The binder covers a patch of strands and adjoining loops on a polyketide cyclase/dehydrase, a surface where valine, alanine, methionine and proline lie among glycines and polar side chains. The binder is a nanobody (VHH), and its residues are numbered sequentially along the chain, not by an antibody scheme. All structures and binding effects described here are computational predictions, not laboratory measurements.

Target sequence: MASIHREVLIDAPPEQVWDAARDIGALHTRLVPGFVVATLLEEGARVVTFGNGMVVREPILDVSDERRRIAWGAEGTPMTHYSASFQVIAENGRTRGVWIADLLPNAMAPQVAAMMEEGLAAMKKAMESNRGS

Starting nanobody: QGQLVESGGGLVQPGGSLRLSCADAGSTFSKSIMAWYRQAPGKERELVARIDVFGYPYYADFVKGRFTISRDNAKSTLYLQMNSLKPEDTAMYYCARIKIPPNGMDFYWGQGTRVTVSA

In the starting complex, the nanobody's CDR2 lies along target residues Asn52 to Val55 and reaches Pro78. CDR1 also touches the target's Val55, while CDR3 covers its Val37, Ala38 and Thr49. Every mutation is in the nanobody, and each variant is built on and compared with the reference, the best design so far.

Tyrosine in place of Phe54, in CDR2, is expected to reduce affinity. Phenylalanine rests against the target's Asn52 and Met54, whereas the variant cannot be placed reliably. The added hydroxyl may be unwelcome beside a nonpolar methionine.

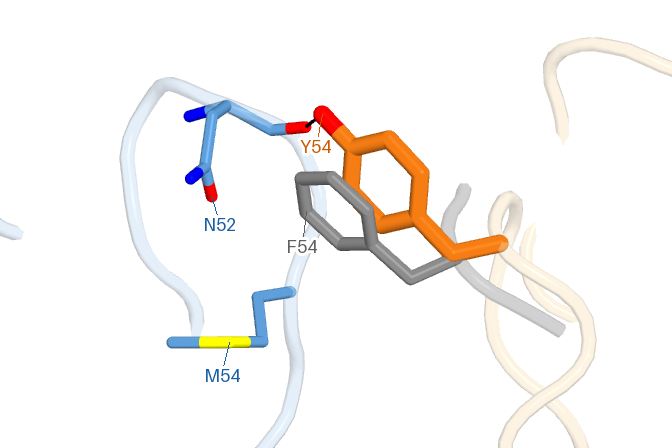
Tyrosine in place of Phe54, with the old side chain gray, the new one orange, and target residues Asn52 and Met54 blue. Only one of the repeated predictions is pictured each time, with dashes for its possible hydrogen bonds; the discussion ignores those that don't recur across predictions.

With asparagine in place of Ile33, in CDR1, the nanobody is a poorer predicted binder. Isoleucine makes a hydrophobic contact with the target's Val55, which a polar amide probably cannot replace. The variant's binding mode is uncertain.

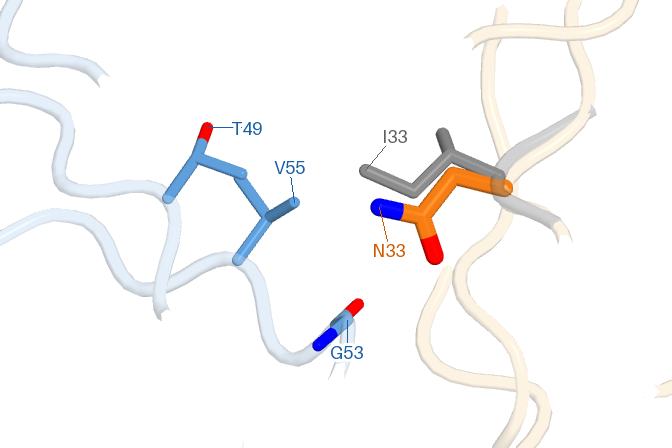
Asparagine in place of Ile33, overlaid on the reference pose near target Thr49, Gly53 and Val55.

A variant with leucine in place of Ile33 and glutamine in place of Phe54 underperforms in silico. One mutation reshapes the side chain touching target Val55, and the other makes the partner of target Asn52 and Met54 polar. No dependable pose emerges, and the two effects cannot be separated.

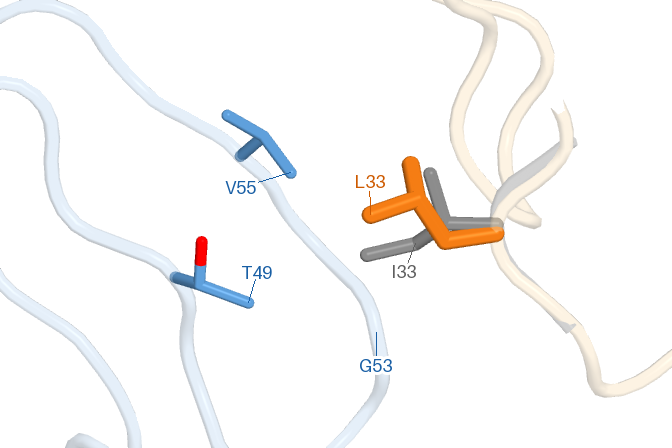
Leucine in place of Ile33, overlaid on the reference pose near target Thr49, Gly53 and Val55.

Isoleucine in place of Tyr56, in CDR2, is inferior by the score. Tyrosine lies against the target's Pro78, and aromatic rings often pair well with proline. Losing that flat face is a plausible cause, although the isoleucine's own contacts are unresolved.

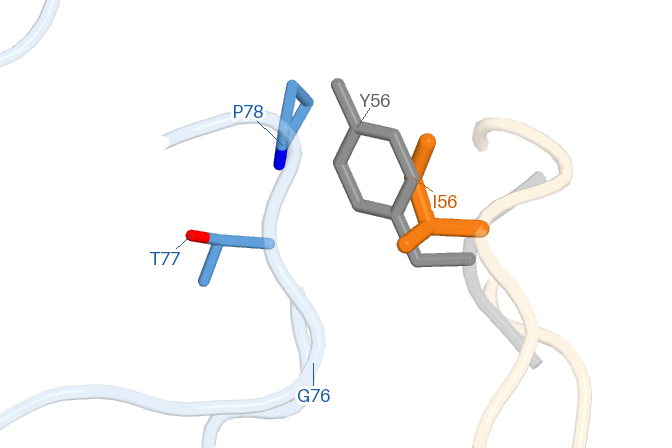
Isoleucine in place of Tyr56, beside target Gly76, Thr77 and Pro78.

Leucine in place of Tyr56 is predicted to destabilize the complex. No well-defined arrangement replaces the contact with target Pro78. Two aliphatic side chains faring alike suggests that hydrophobicity alone is not enough here.

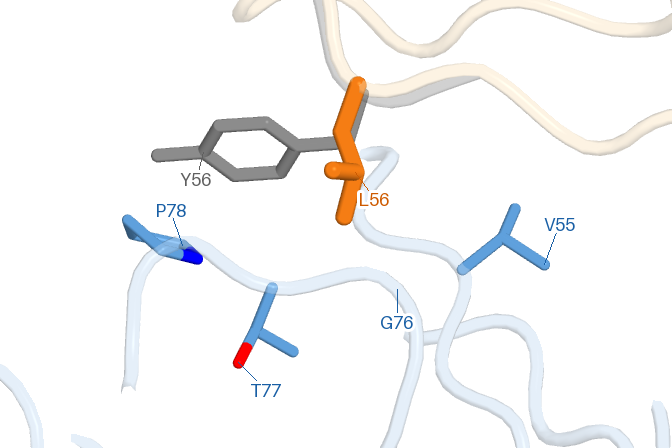
Leucine in place of Tyr56, superimposed on the reference pose with target Val55, Gly76, Thr77 and Pro78.

Combining tyrosine in place of Phe54 with valine in place of Ile100 gives a poorer predicted binder. Ile100, in CDR3, touches the target's Val37 and Thr49, which a shorter valine might reach less well. However, the pose is uncertain and the tyrosine is unfavorable alone, so the valine's effect is unknown.

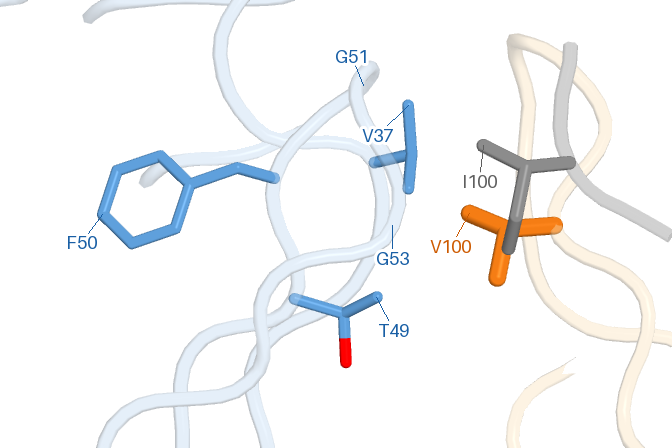
Valine in place of Ile100, near target Val37, Thr49, Phe50, Gly51 and Gly53.

Leucine in place of Met105, in CDR3, is expected to enhance affinity, and this variant becomes the reference. Both side chains sit against the target's Ala38 and Thr49. Since the partners are unchanged, the gain may come from a closer fit, or from leucine having less flexibility to lose on binding.

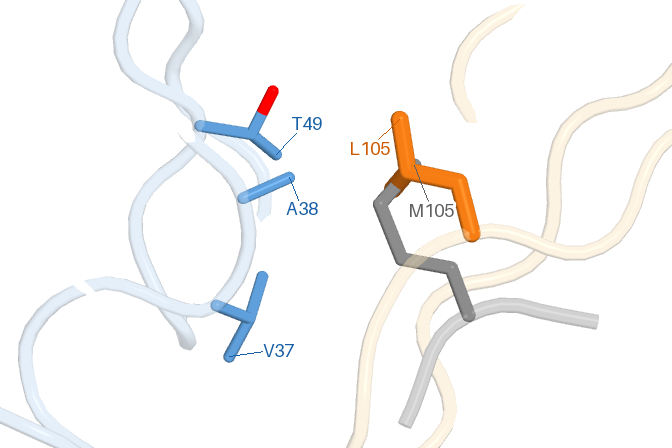
Leucine in place of Met105, beside target Val37, Ala38 and Thr49.

With arginine in place of Tyr56, the design underperforms badly in silico. The ring that meets target Pro78 gives way to a long, charged chain, and the nanobody has no reliable placement. Together with the isoleucine and leucine variants, this points to a preference for tyrosine's shape.

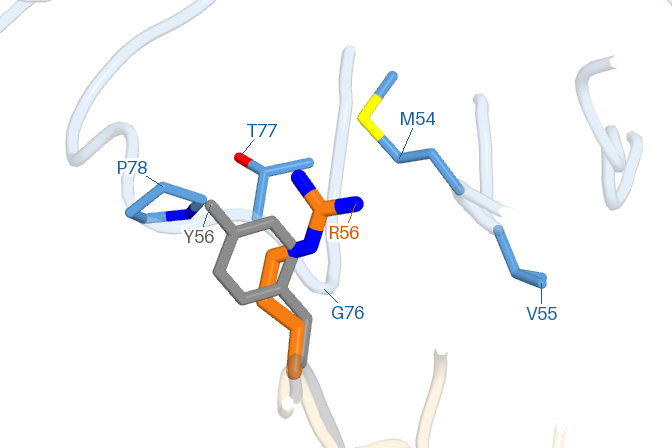
Arginine in place of Tyr56, overlaid on the reference pose near target Met54, Val55 and Gly76 to Pro78.

Isoleucine in place of Leu105 is far inferior by the score. It keeps the contact with target Ala38 but loses Thr49, which the nanobody's Ile100 picks up. Branching nearer the backbone probably prevents the side chain from spanning both target residues, even though its size and hydrophobicity are much the same.

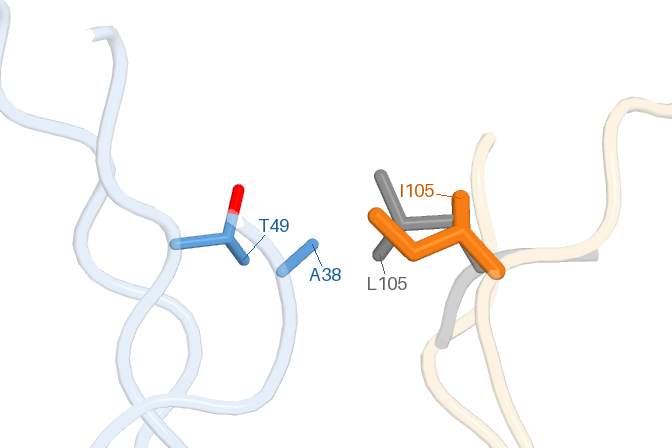
Isoleucine in place of Leu105, beside target Ala38 and Thr49.

Phenylalanine in place of Ile33, together with aspartate in place of Tyr58, is predicted to destabilize the complex greatly. In the reference, Ile33 meets target Val55, and Tyr58 of CDR2 lies against target Arg57. Aspartate could in principle pair with arginine, but no trustworthy pose supports this. Crowding at position 33, loss of the ring at 58, or both may be responsible.

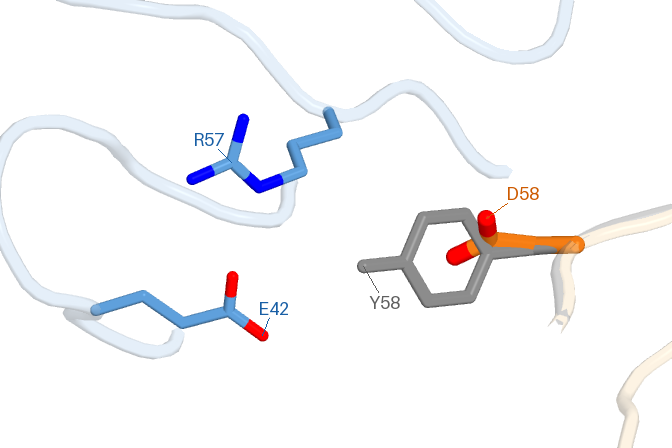
Aspartate in place of Tyr58, superimposed on the reference pose with target Glu42 and Arg57.

Isoleucine in place of Val53, in CDR2, makes a much poorer predicted binder. Valine nestles against the target's Gly53, and their backbones share a hydrogen bond. So close an approach may leave no room for an extra carbon, though the variant's geometry is undetermined.

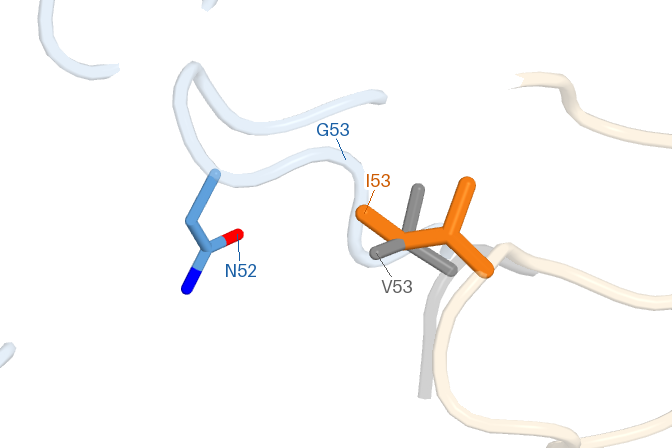
Isoleucine in place of Val53, beside target Asn52 and Gly53.

Tyrosine in place of Asp52, in CDR2, is expected to reduce affinity sharply. Aspartate touches the target's Met54 and Val55 and forms a hydrogen bond to the backbone of Val55. The variant has no settled pose, and a bulky ring seems unlikely to reproduce that short polar link.

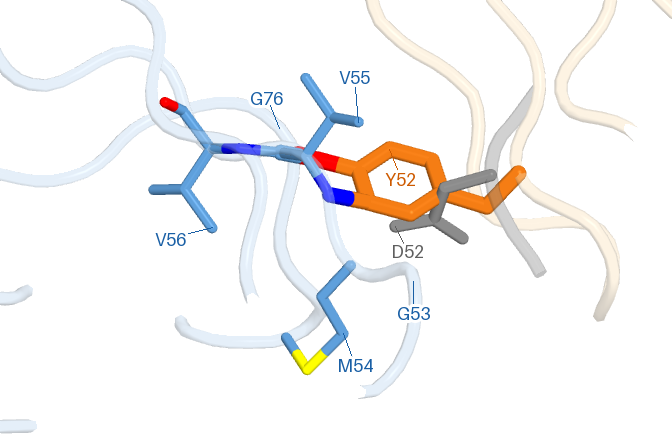
Tyrosine in place of Asp52, near target Gly53, Met54, Val55, Val56 and Gly76.

A variant carrying phenylalanine in place of both Tyr58 and Ile100 is far inferior by the score. It removes a hydroxyl from the ring next to target Arg57 and enlarges the side chain next to target Val37. Either change could matter, and the modelled complex is too uncertain to tell which.

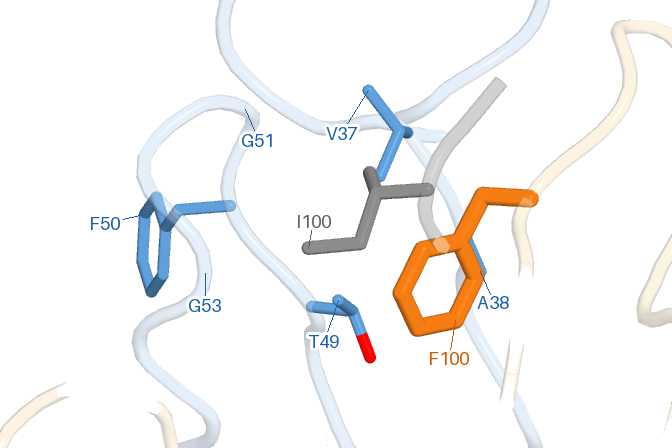
Phenylalanine in place of Ile100, overlaid on the reference pose near target Val37, Ala38, Thr49 to Gly51, and Gly53.

With arginine in place of Pro101, in CDR3, the nanobody strongly outperforms the reference in silico and replaces it. Proline and arginine both only graze the target's Val37, but the nanobody's Gly104 gains a backbone-to-backbone hydrogen bond with that residue. The benefit may therefore come from freeing the loop of proline's constraint more than from the arginine side chain.

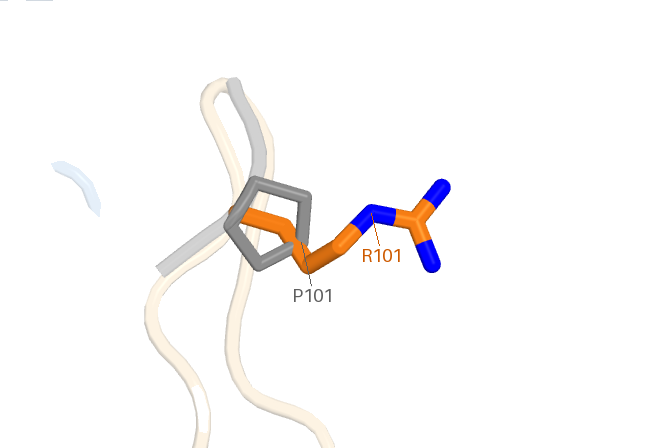
Arginine in place of Pro101, with no target residue near enough to be drawn.

Arginine in place of Asp52 plus lysine in place of Phe54 yields a much poorer predicted binder. The original pair covers target Asn52 through Val55 and supplies the hydrogen bond to the Val55 backbone. Two long, positive side chains probably suit this uncharged stretch badly, but no credible pose is found and neither can be blamed alone.

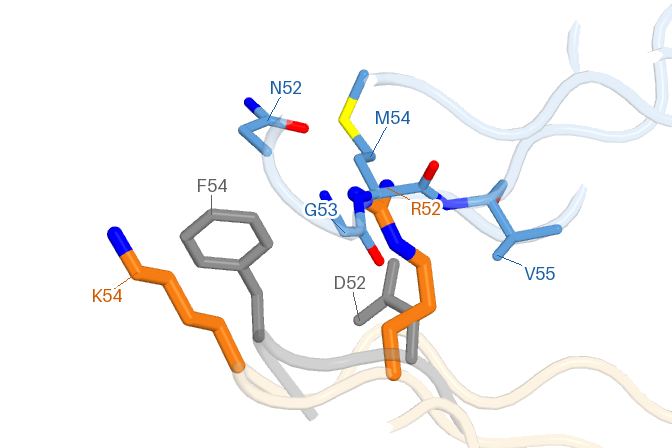
Arginine in place of Asp52 and lysine in place of Phe54, overlaid on the reference pose with target Asn52 to Val55.

Leucine in place of Phe54, along with glycine in place of Arg101, is predicted to stabilize the complex, and both are kept. Leucine touches only target Met54, where phenylalanine also reaches Asn52 and Gly53, and the nanobody's Tyr56 now leans on Met54 too. Gly101 has no steady target contact, Ile100 loses a contact with target Gly53, and the hydrogen bond from Gly104 to target Val37 disappears. Better packing around Met54 or a freer loop might outweigh these losses, but the contacts do not settle which mutation helps.

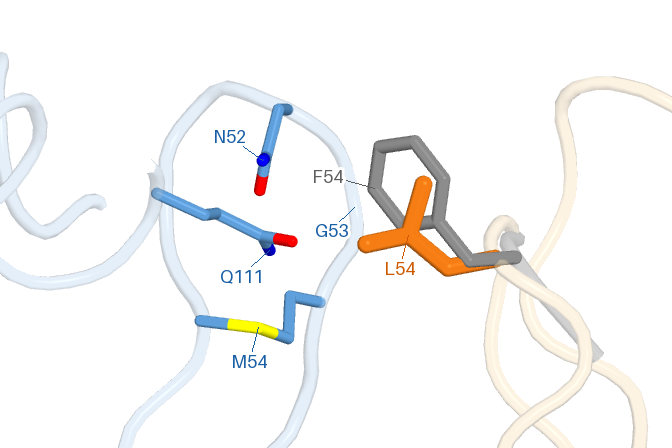
Leucine in place of Phe54, near target Asn52, Gly53, Met54 and Gln111.

The best design overall carries leucine in place of Phe54, glycine in place of Pro101 and leucine in place of Met105. It is a far better predicted binder than the start, with a confidently modelled interface.

Final nanobody: QGQLVESGGGLVQPGGSLRLSCADAGSTFSKSIMAWYRQAPGKERELVARIDVLGYPYYADFVKGRFTISRDNAKSTLYLQMNSLKPEDTAMYYCARIKIGPNGLDFYWGQGTRVTVSA

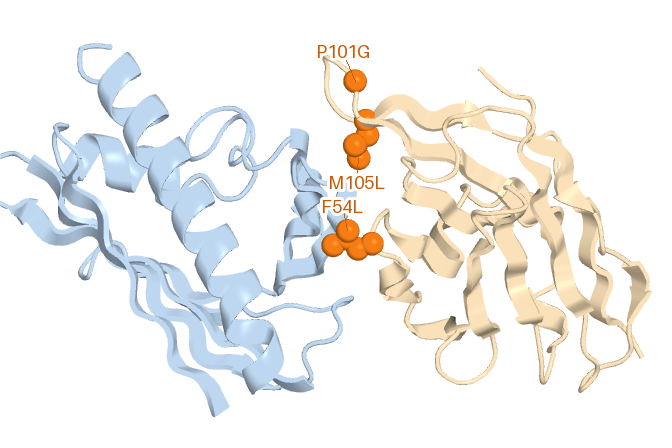
The whole final complex, with the target pale blue, the nanobody pale orange and the side chains that differ from the start as orange spheres.

The predictions favor a binder whose CDR2 fits closely along the target's Gly53 to Val55. A short hydrogen-bond acceptor, Asp52, engages the target backbone, compact Val53 sits against Gly53, and nonpolar Leu54 covers Met54. The nanobody's Ile33 and Arg50 both rest on target Val55. Tyrosine is favored at position 56, against target Met54, Thr77 and Pro78. It is also retained at 58, against target Arg57 and Gly76, although that position is only changed in paired mutations.

In CDR3, the predictions favor aliphatic side chains of particular shapes: Ile100 on target Val37 and Thr49, likewise only changed in pairs, and Leu105 across target Ala38 and Thr49. Position 101 appears to need backbone freedom more than a contact. Changes to avoid are proline at 101, added bulk at 52 or 53, polar replacements at 33 or 54, loss of the ring at 56, and branching next to the backbone at 105.